# A helical minibinder against an Actinoplanes carrier domain

The target was a carrier domain-containing protein from *Actinoplanes utahensis*, possibly a single domain of the full protein.

Target sequence: MGMGEAQPTEEAVLAMWAGILPHSPGPGVDFFDAGGQSLHLVQFLQQVYQRYRVDLEVTELFAEEFTARRAAAVIARAMEADAEVDDLADRLADLPEEEVMALLSDQTVEG

The starting design was a helical minibinder of 91 residues.

Starting sequence: NPLHEKNKRLVRRLIMAGDLLLNLVLYSAFSVKTIERFIEETEEEFTELAEEAIEEEEDEELIEELKEAFEYFLEEVKEAKEALEERKKRQ

Structure prediction before any mutation:
């Protein structure tokens, strides 16, 4: 019952930031403008891993304005990427080796 | 000037990213493998961003700030790598 409750929403991220940052950011406020510093980012990354079981790419934290909505989107993409890898691995496990090699290549013509 | 504002933010982000990498080694529960990936990816991306910004920026004072922040970032990357090597010796 509780498995579907761990969703990376803007609200969930704002709640995490409220527990980490010295001042609770409002919606749309950049993490750094809200007083976020490098040690706060470590705490956030650890909470993301604990809650969602993903390791975020550090560069995603800095590419654009780092709002709670963007952070939620970054988490969701990381979760989707993990799910795609797991799904690919399951499908490859059922295939003959020749078909696996074909899927992993650019369809190079065999001669 | 939108480029000027973007590069002002990059100065701060270079400093913050460098500090983050060292703090990940010193204070996080992440595995050595995960931290190595964080360091490699972050160094590569921010080096590219900093070099492009320095080449494109026209404000001489901001160019100097970018260079100083980039040097700081690279020093923090080096310290993070050294601290991580020390952590590996304990495993």
């Amino acid at each position: 019952m509780g498995m579907g409750e761990a969703q990376p929403t803007e609200e969930a991220v704002l709640a995490m930031w409220a527990g980490i940052l010295p001042h609770s950011p409002g919606p749309g406020v950049d993490f750094f403008d809200a007083g976020g510093q490098s040690l706060h980012l470590v705490q956030f990354l650890q909470q993301v891993y604990q809650r969602y079981r993903v390791d975020l790419e550090v560069t995603e934290l800095f590419a654009e304005e780092f709002t709670a909505r963007r952070a939620a989107a970054v988490i969701a993409r990381a979760m989707e990427a993990d799910a795609e890898v797991d799904d690919l691995a399951d499908r490859l496990a059922d295939l003959p080796e020749e078909e696996v090699m074909a899927l992993l290549s650019d369809q190079t013509v065999e001669g | 000037n939108p480029l000027h504002e973007k590069n002002k933010r990059l100065v701060r982000r270079l400093i913050m990213a460098g500090d983050l990498l060292l703090n990940l080694v010193l204070y996080s529960a992440f595995s050595v493998k995960t931290i190595e990936r964080f360091i490699e990816e972050t160094e590569e991306e921010f080096t590219e961003l900093a070099e492009e910004a320095i080449e494109e920026e026209e404000d001489e004072e901001l160019i100097e700030e970018l260079k100083e922040a980039f040097e700081y970032f690279l020093e923090e990357v080096k310290e993070a790598k050294e601290a991580l090597e020390e952590r590996k010796k304990r495993q």

The site on the target combined a hydrophobic patch (Phe32, Leu39, Leu41, Val42, Leu45, Val58 and Phe62) with polar neighbours such as Ser38, Gln46 and Thr59, and acidic loop residues including Asp55, Glu57 and Glu64. All structures and binding effects here were computed, and only experiments could confirm them. Every substitution was in the binder, and each variant was built on the best design so far and compared with it.

## The polar rim and the binder's loop

Carrying Arg13Ala + Asn23Asp, the modelled complex appeared far more stable than the starting one. In helix 1, Arg13 had formed a salt bridge with target Asp30 and lain against target Phe62; alanine kept only the Phe62 contact. Asn23 had merely grazed the target, whereas Asp23 hydrogen-bonded to target Ser38 and packed against target Leu39. Binder Glu45 also gained a hydrogen bond to target Thr59. A carboxylate is a good partner for a serine hydroxyl, but neither substitution was tested alone. Both were carried forward.

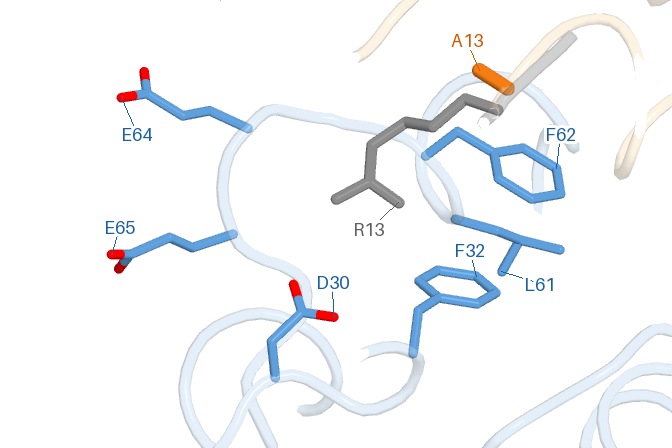
Arg13Ala near target Asp30 and Phe62, with the old side chain gray, the new one orange and target residues blue. The close-ups each come from a single predicted structure, whose polar contacts are dashed; the text goes by what most predictions agree on, which may be fewer bonds.

What Phe30His did was sharply reduce predicted binding. From the binder's loop, Phe30 had rested on target Leu45, Gln46 and Tyr49. Histidine hydrogen-bonded to target Asp55 instead, while binder Ala29 lost its backbone bond to target Gln46 and binder Arg37 its salt bridge to Asp55. The more polar ring was probably a poor anchor for the loop.

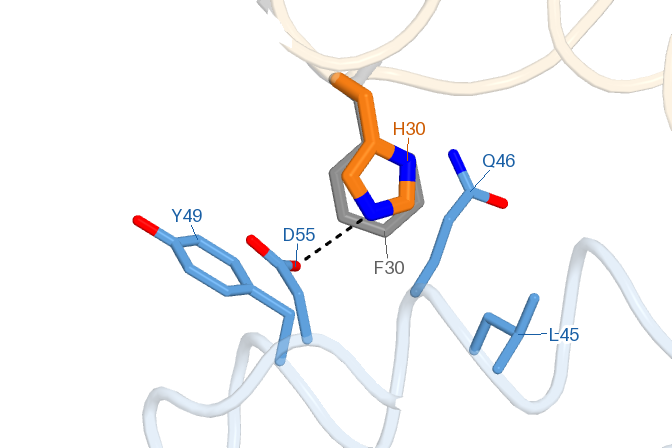
Phe30His with target Leu45, Gln46, Tyr49 and Asp55.

After Ala13Leu + Arg37Asn, the binder was predicted to bind much more loosely. Leucine still touched target Phe62, but the short, neutral Asn37 in helix 2 gave up the salt bridge to target Asp55. Binder Met16, Phe38 and Thr42 also lost packing contacts. Crowding at 13, the missing charge at 37, or both could have been responsible.

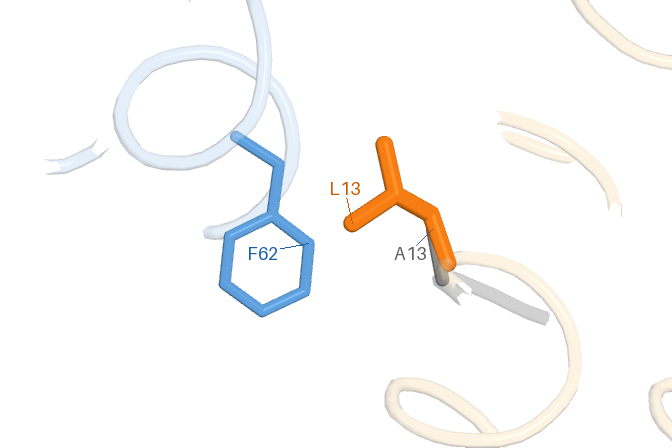
Ala13Leu beside target Phe62.

## The hydrophobic patch and its edges

With Phe46Tyr, the modelled complex appeared more stable, and the substitution was kept. Both rings packed against target Thr59 from helix 2. A hydroxyl may suit this partly polar edge, although no new contact explained the gain.

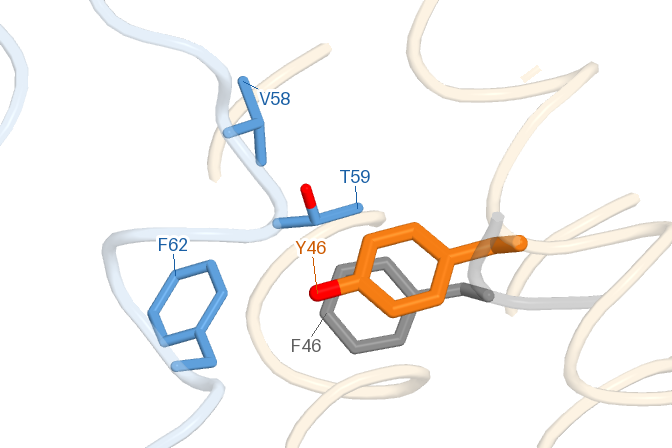
Phe46Tyr with target Val58, Thr59 and Phe62.

Leu24Thr greatly weakened predicted binding. Leu24, in helix 1, had sat against target Val42, which threonine hardly reached, and binder Phe38 lost contact with target Asp55. A smaller, polar side chain probably covered this nonpolar surface poorly.

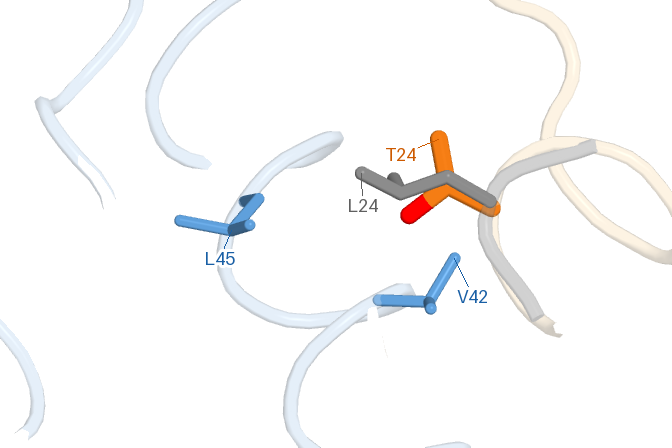
Leu24Thr with target Val42 and Leu45.

After Arg9Glu + Ala13Leu, predicted binding was far weaker, and the binder could not be placed reliably on the target. In helix 1, Arg9 had touched target Ala63 and Glu64, and Ala13 target Phe62. Glutamate may have been repelled by that acidic loop. Leu13 had now appeared in two much poorer variants, though never alone.

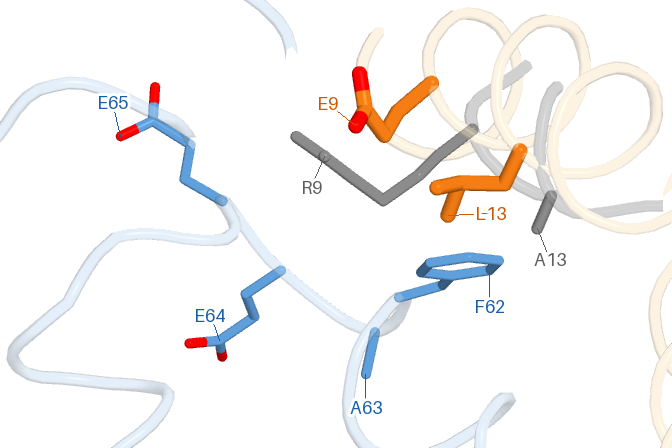
Arg9Glu + Ala13Leu with target Phe62, Ala63, Glu64 and Glu65.

Carrying Leu20Glu, the complex was predicted to be much less stable, again without a dependable binding arrangement. Leu20 had reached from helix 1 into target Leu41, Leu45, Val58 and Phe62. Burying a charge among these nonpolar side chains would presumably be costly.

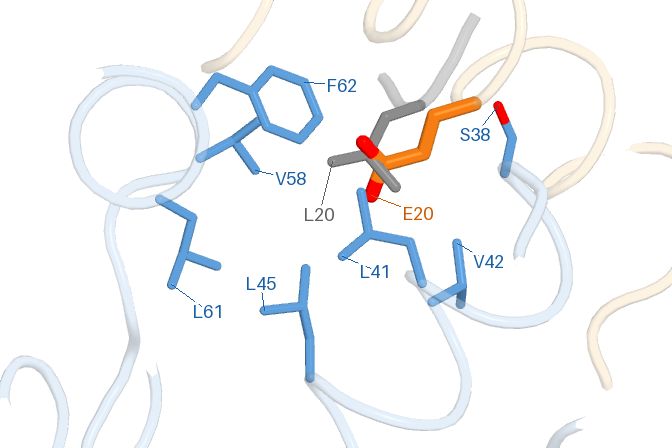
Leu20Glu with target Leu41, Leu45, Val58 and Phe62.

Ser28Glu + Tyr46Ala left predicted binding about as it was, and the pair was not kept. Ser28, in the loop, had brushed target Val42 and Gln46; glutamate made no lasting contact. Ala46 touched target Phe62 in place of Thr59. Binder Met16 and Leu20 lost Phe62, while binder Arg12 gained salt bridges to target Asp30 and Asp33, and binder Leu21 reached target Val58. This rearrangement may have compensated for the missing ring.

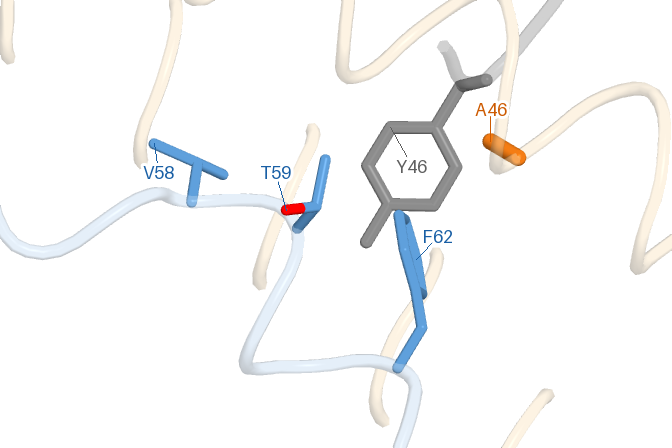
Tyr46Ala with target Val58, Thr59 and Phe62.

## Helix 2 and the neighbouring face of helix 1

After Glu41Lys + Glu71Lys, the binder was expected to bind more tightly, and both substitutions were carried forward. Glu41, in helix 2, had held no steady contact, whereas Lys41 formed a salt bridge with target Glu57. Position 71, in helix 3, had no stable contact before or after. The new bridge was the likelier cause, though a more positive binder might also suit this acidic target generally.

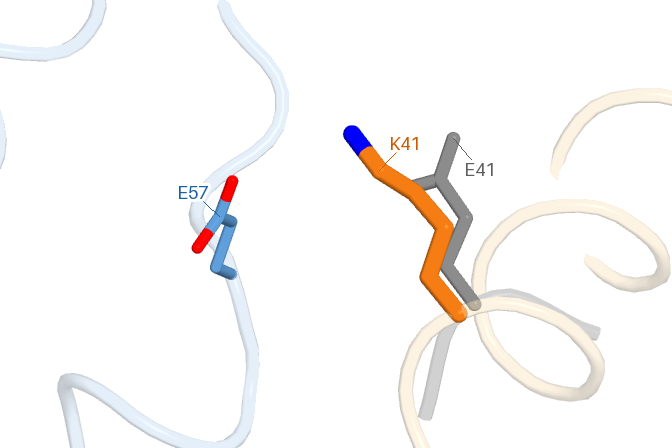
Glu41Lys beside target Glu57.

With Met16Gly, the modelled complex appeared about as stable as the best design so far, which kept its methionine. Met16 had packed on target Phe32 and Phe62, while glycine only skimmed Phe62. That packing apparently added little, even though glycine also tends to destabilize helices.

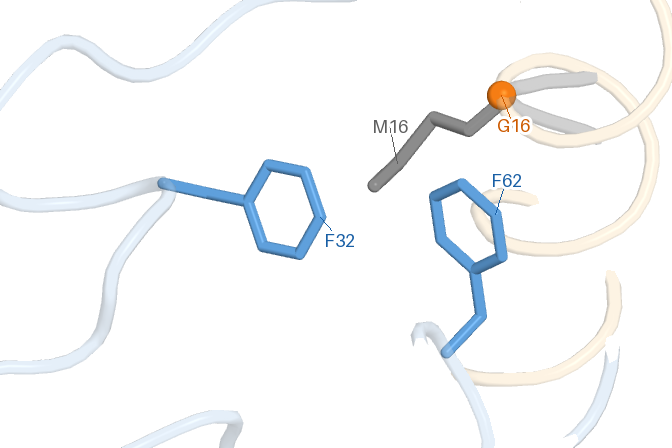
Met16Gly with target Phe32 and Phe62.

What Phe38Met + Glu45Leu did was reduce predicted binding. In helix 2, Phe38 had contacted target Asp55 and Val58, and methionine retained only Asp55. Leu45 still lay against target Thr59 but could not hydrogen-bond to it as Glu45 had. Removing a negative charge near target Glu57 evidently did not make up for the losses.

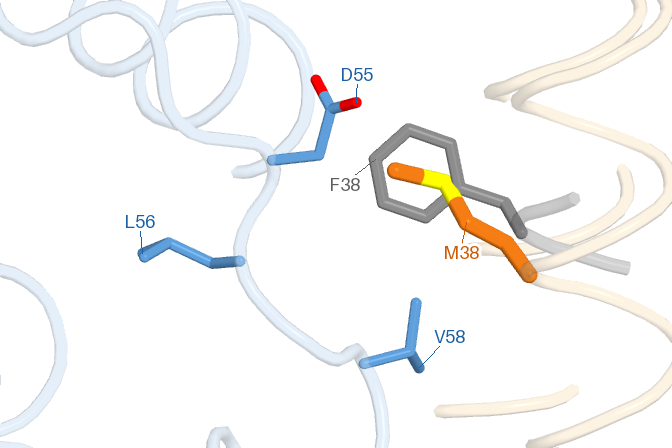
Phe38Met with target Asp55, Leu56 and Val58.

After Leu24Ile + Glu44Arg, predicted binding was essentially unchanged, and neither was adopted. Ile24 only lightly touched target Val42 and Leu45, and binder Asp19 lost a backbone hydrogen bond to target Ser38. Position 44, in helix 2, made no steady contact with either charge. Threonine had also fitted loosely at 24, so isoleucine's greater nonpolar bulk may explain why it was tolerated.

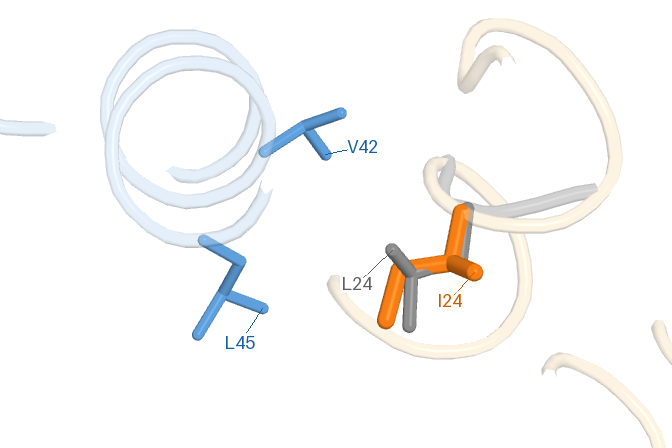
Leu24Ile with target Val42 and Leu45.

Carrying Met16Gly + Phe38Met, the modelled complex appeared about equally stable, so the best design so far stood. Gly16 again gave up most of the packing on target Phe32 and Phe62, and Met38 again lost target Val58. This tolerance pointed to Glu45Leu as the likelier liability in the earlier pairing with Phe38Met.

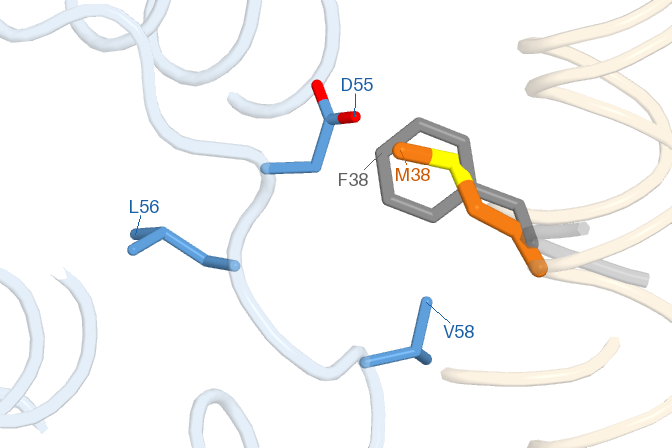
Phe38Met with target Asp55, Leu56 and Val58.

## The loop and the flanking helices

Ala29Asn made no real difference to predicted binding and was not kept. This loop residue hydrogen-bonded to target Gln46 through the backbone in both forms, which probably made its side chain a minor matter.

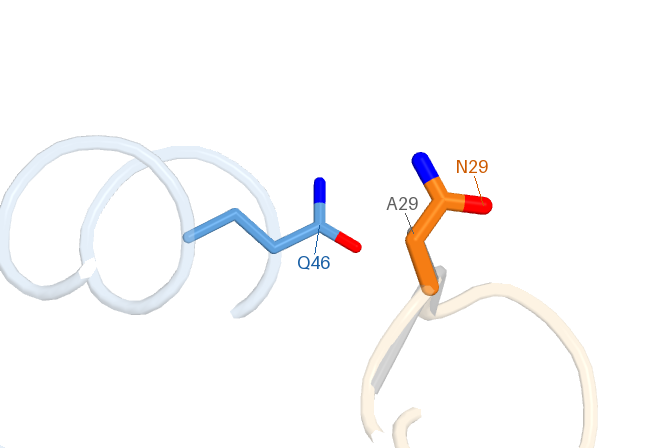
Ala29Asn beside target Gln46.

After Met16Gly + Leu24Ile, the binder was expected to bind much as before, and the pair was set aside. Gly16 lost target Phe32 and scarcely met target Phe62, while Ile24 traded firm packing on target Val42 for glancing contacts with Val42 and Leu45. Even together, these looser fits seemed tolerable.

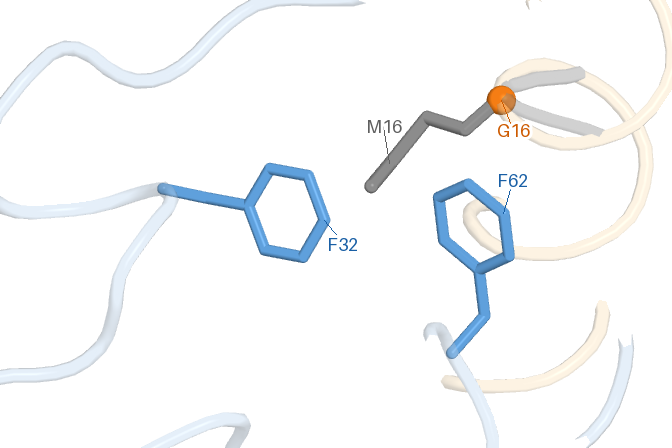
Met16Gly with target Phe32 and Phe62.

With Glu44Arg + Glu45Leu, the modelled complex appeared far less stable. Arg44 again found no partner, and Leu45 lost both the hydrogen bond and the packing that Glu45 had made with target Thr59. Since Arg44 had been tolerated elsewhere and both Leu45 variants had fared worse, losing Glu45 was the probable cause.

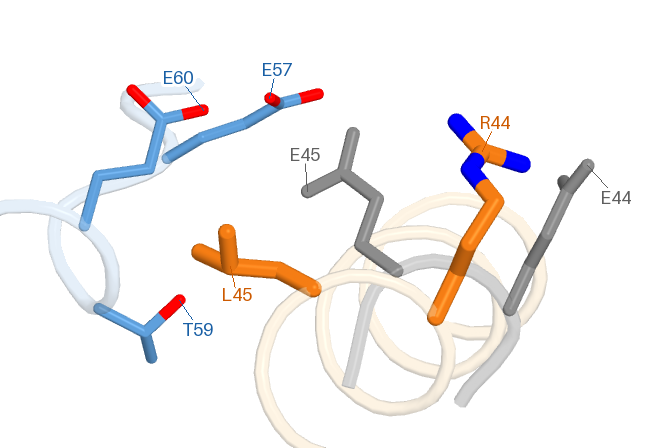
Glu44Arg + Glu45Leu with target Glu57, Thr59 and Glu60.

Arg9Trp + Ser28Asn markedly reduced predicted binding. Trp9 touched target Glu65 as well as Glu64, but removed a positive charge beside them. Asn28 lost serine's faint contacts with target Val42 and Gln46. Binder Leu20 also slipped off target Phe62, and binder Asp23 off target Leu39. Wider contact at the edge may have disturbed the centre, although the two substitutions could not be separated.

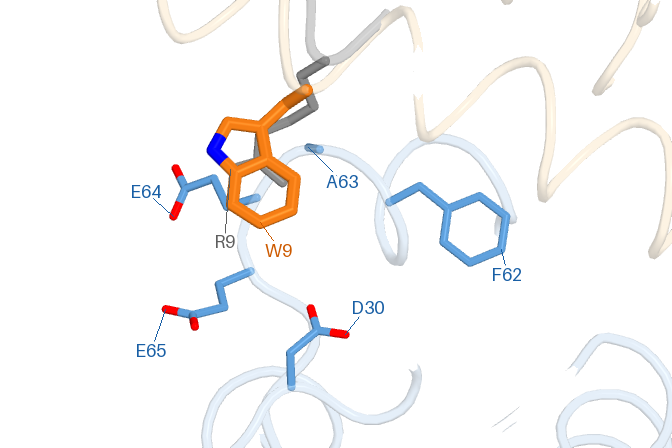
Arg9Trp with target Phe62, Glu64 and Glu65.

## What the predictions favored

The best design overall carried Arg13Ala + Asn23Asp + Glu41Lys + Phe46Tyr + Glu71Lys. It was predicted to bind far better than the start, with a confidently modelled interface.

Final sequence: NPLHEKNKRLVRALIMAGDLLLDLVLYSAFSVKTIERFIEKTEEEYTELAEEAIEEEEDEELIEELKEAFKYFLEEVKEAKEALEERKKRQ

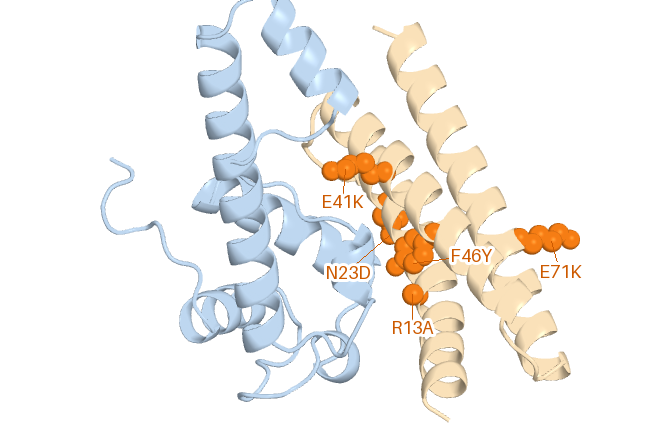
The whole final complex, with the target pale blue, the binder pale orange and the side chains that differ from the start as orange spheres.

The predictions favored a nonpolar centre: binder Leu20 against target Leu41, Leu45, Val58 and Phe62, leucine or isoleucine at 24 by target Val42, and Phe30 on target Leu45, Gln46 and Tyr49. More polar replacements at these positions were the clearest things to avoid. Tyrosine was preferred to phenylalanine at 46, though a ring there was not indispensable.

Around that centre, evidence from paired substitutions favored binder Asp23 and Glu45 as hydrogen-bond acceptors for target Ser38 and Thr59, and binder Arg37 and Lys41 opposite target Asp55 and Glu57. It also supported a small residue at 13 and arginine at 9 beside the target's acidic loop. Binder positions 16, 29, 38 and 44 appeared more forgiving, whereas variants with leucine at 13 or 45, or without Arg9, were consistently predicted to bind more weakly.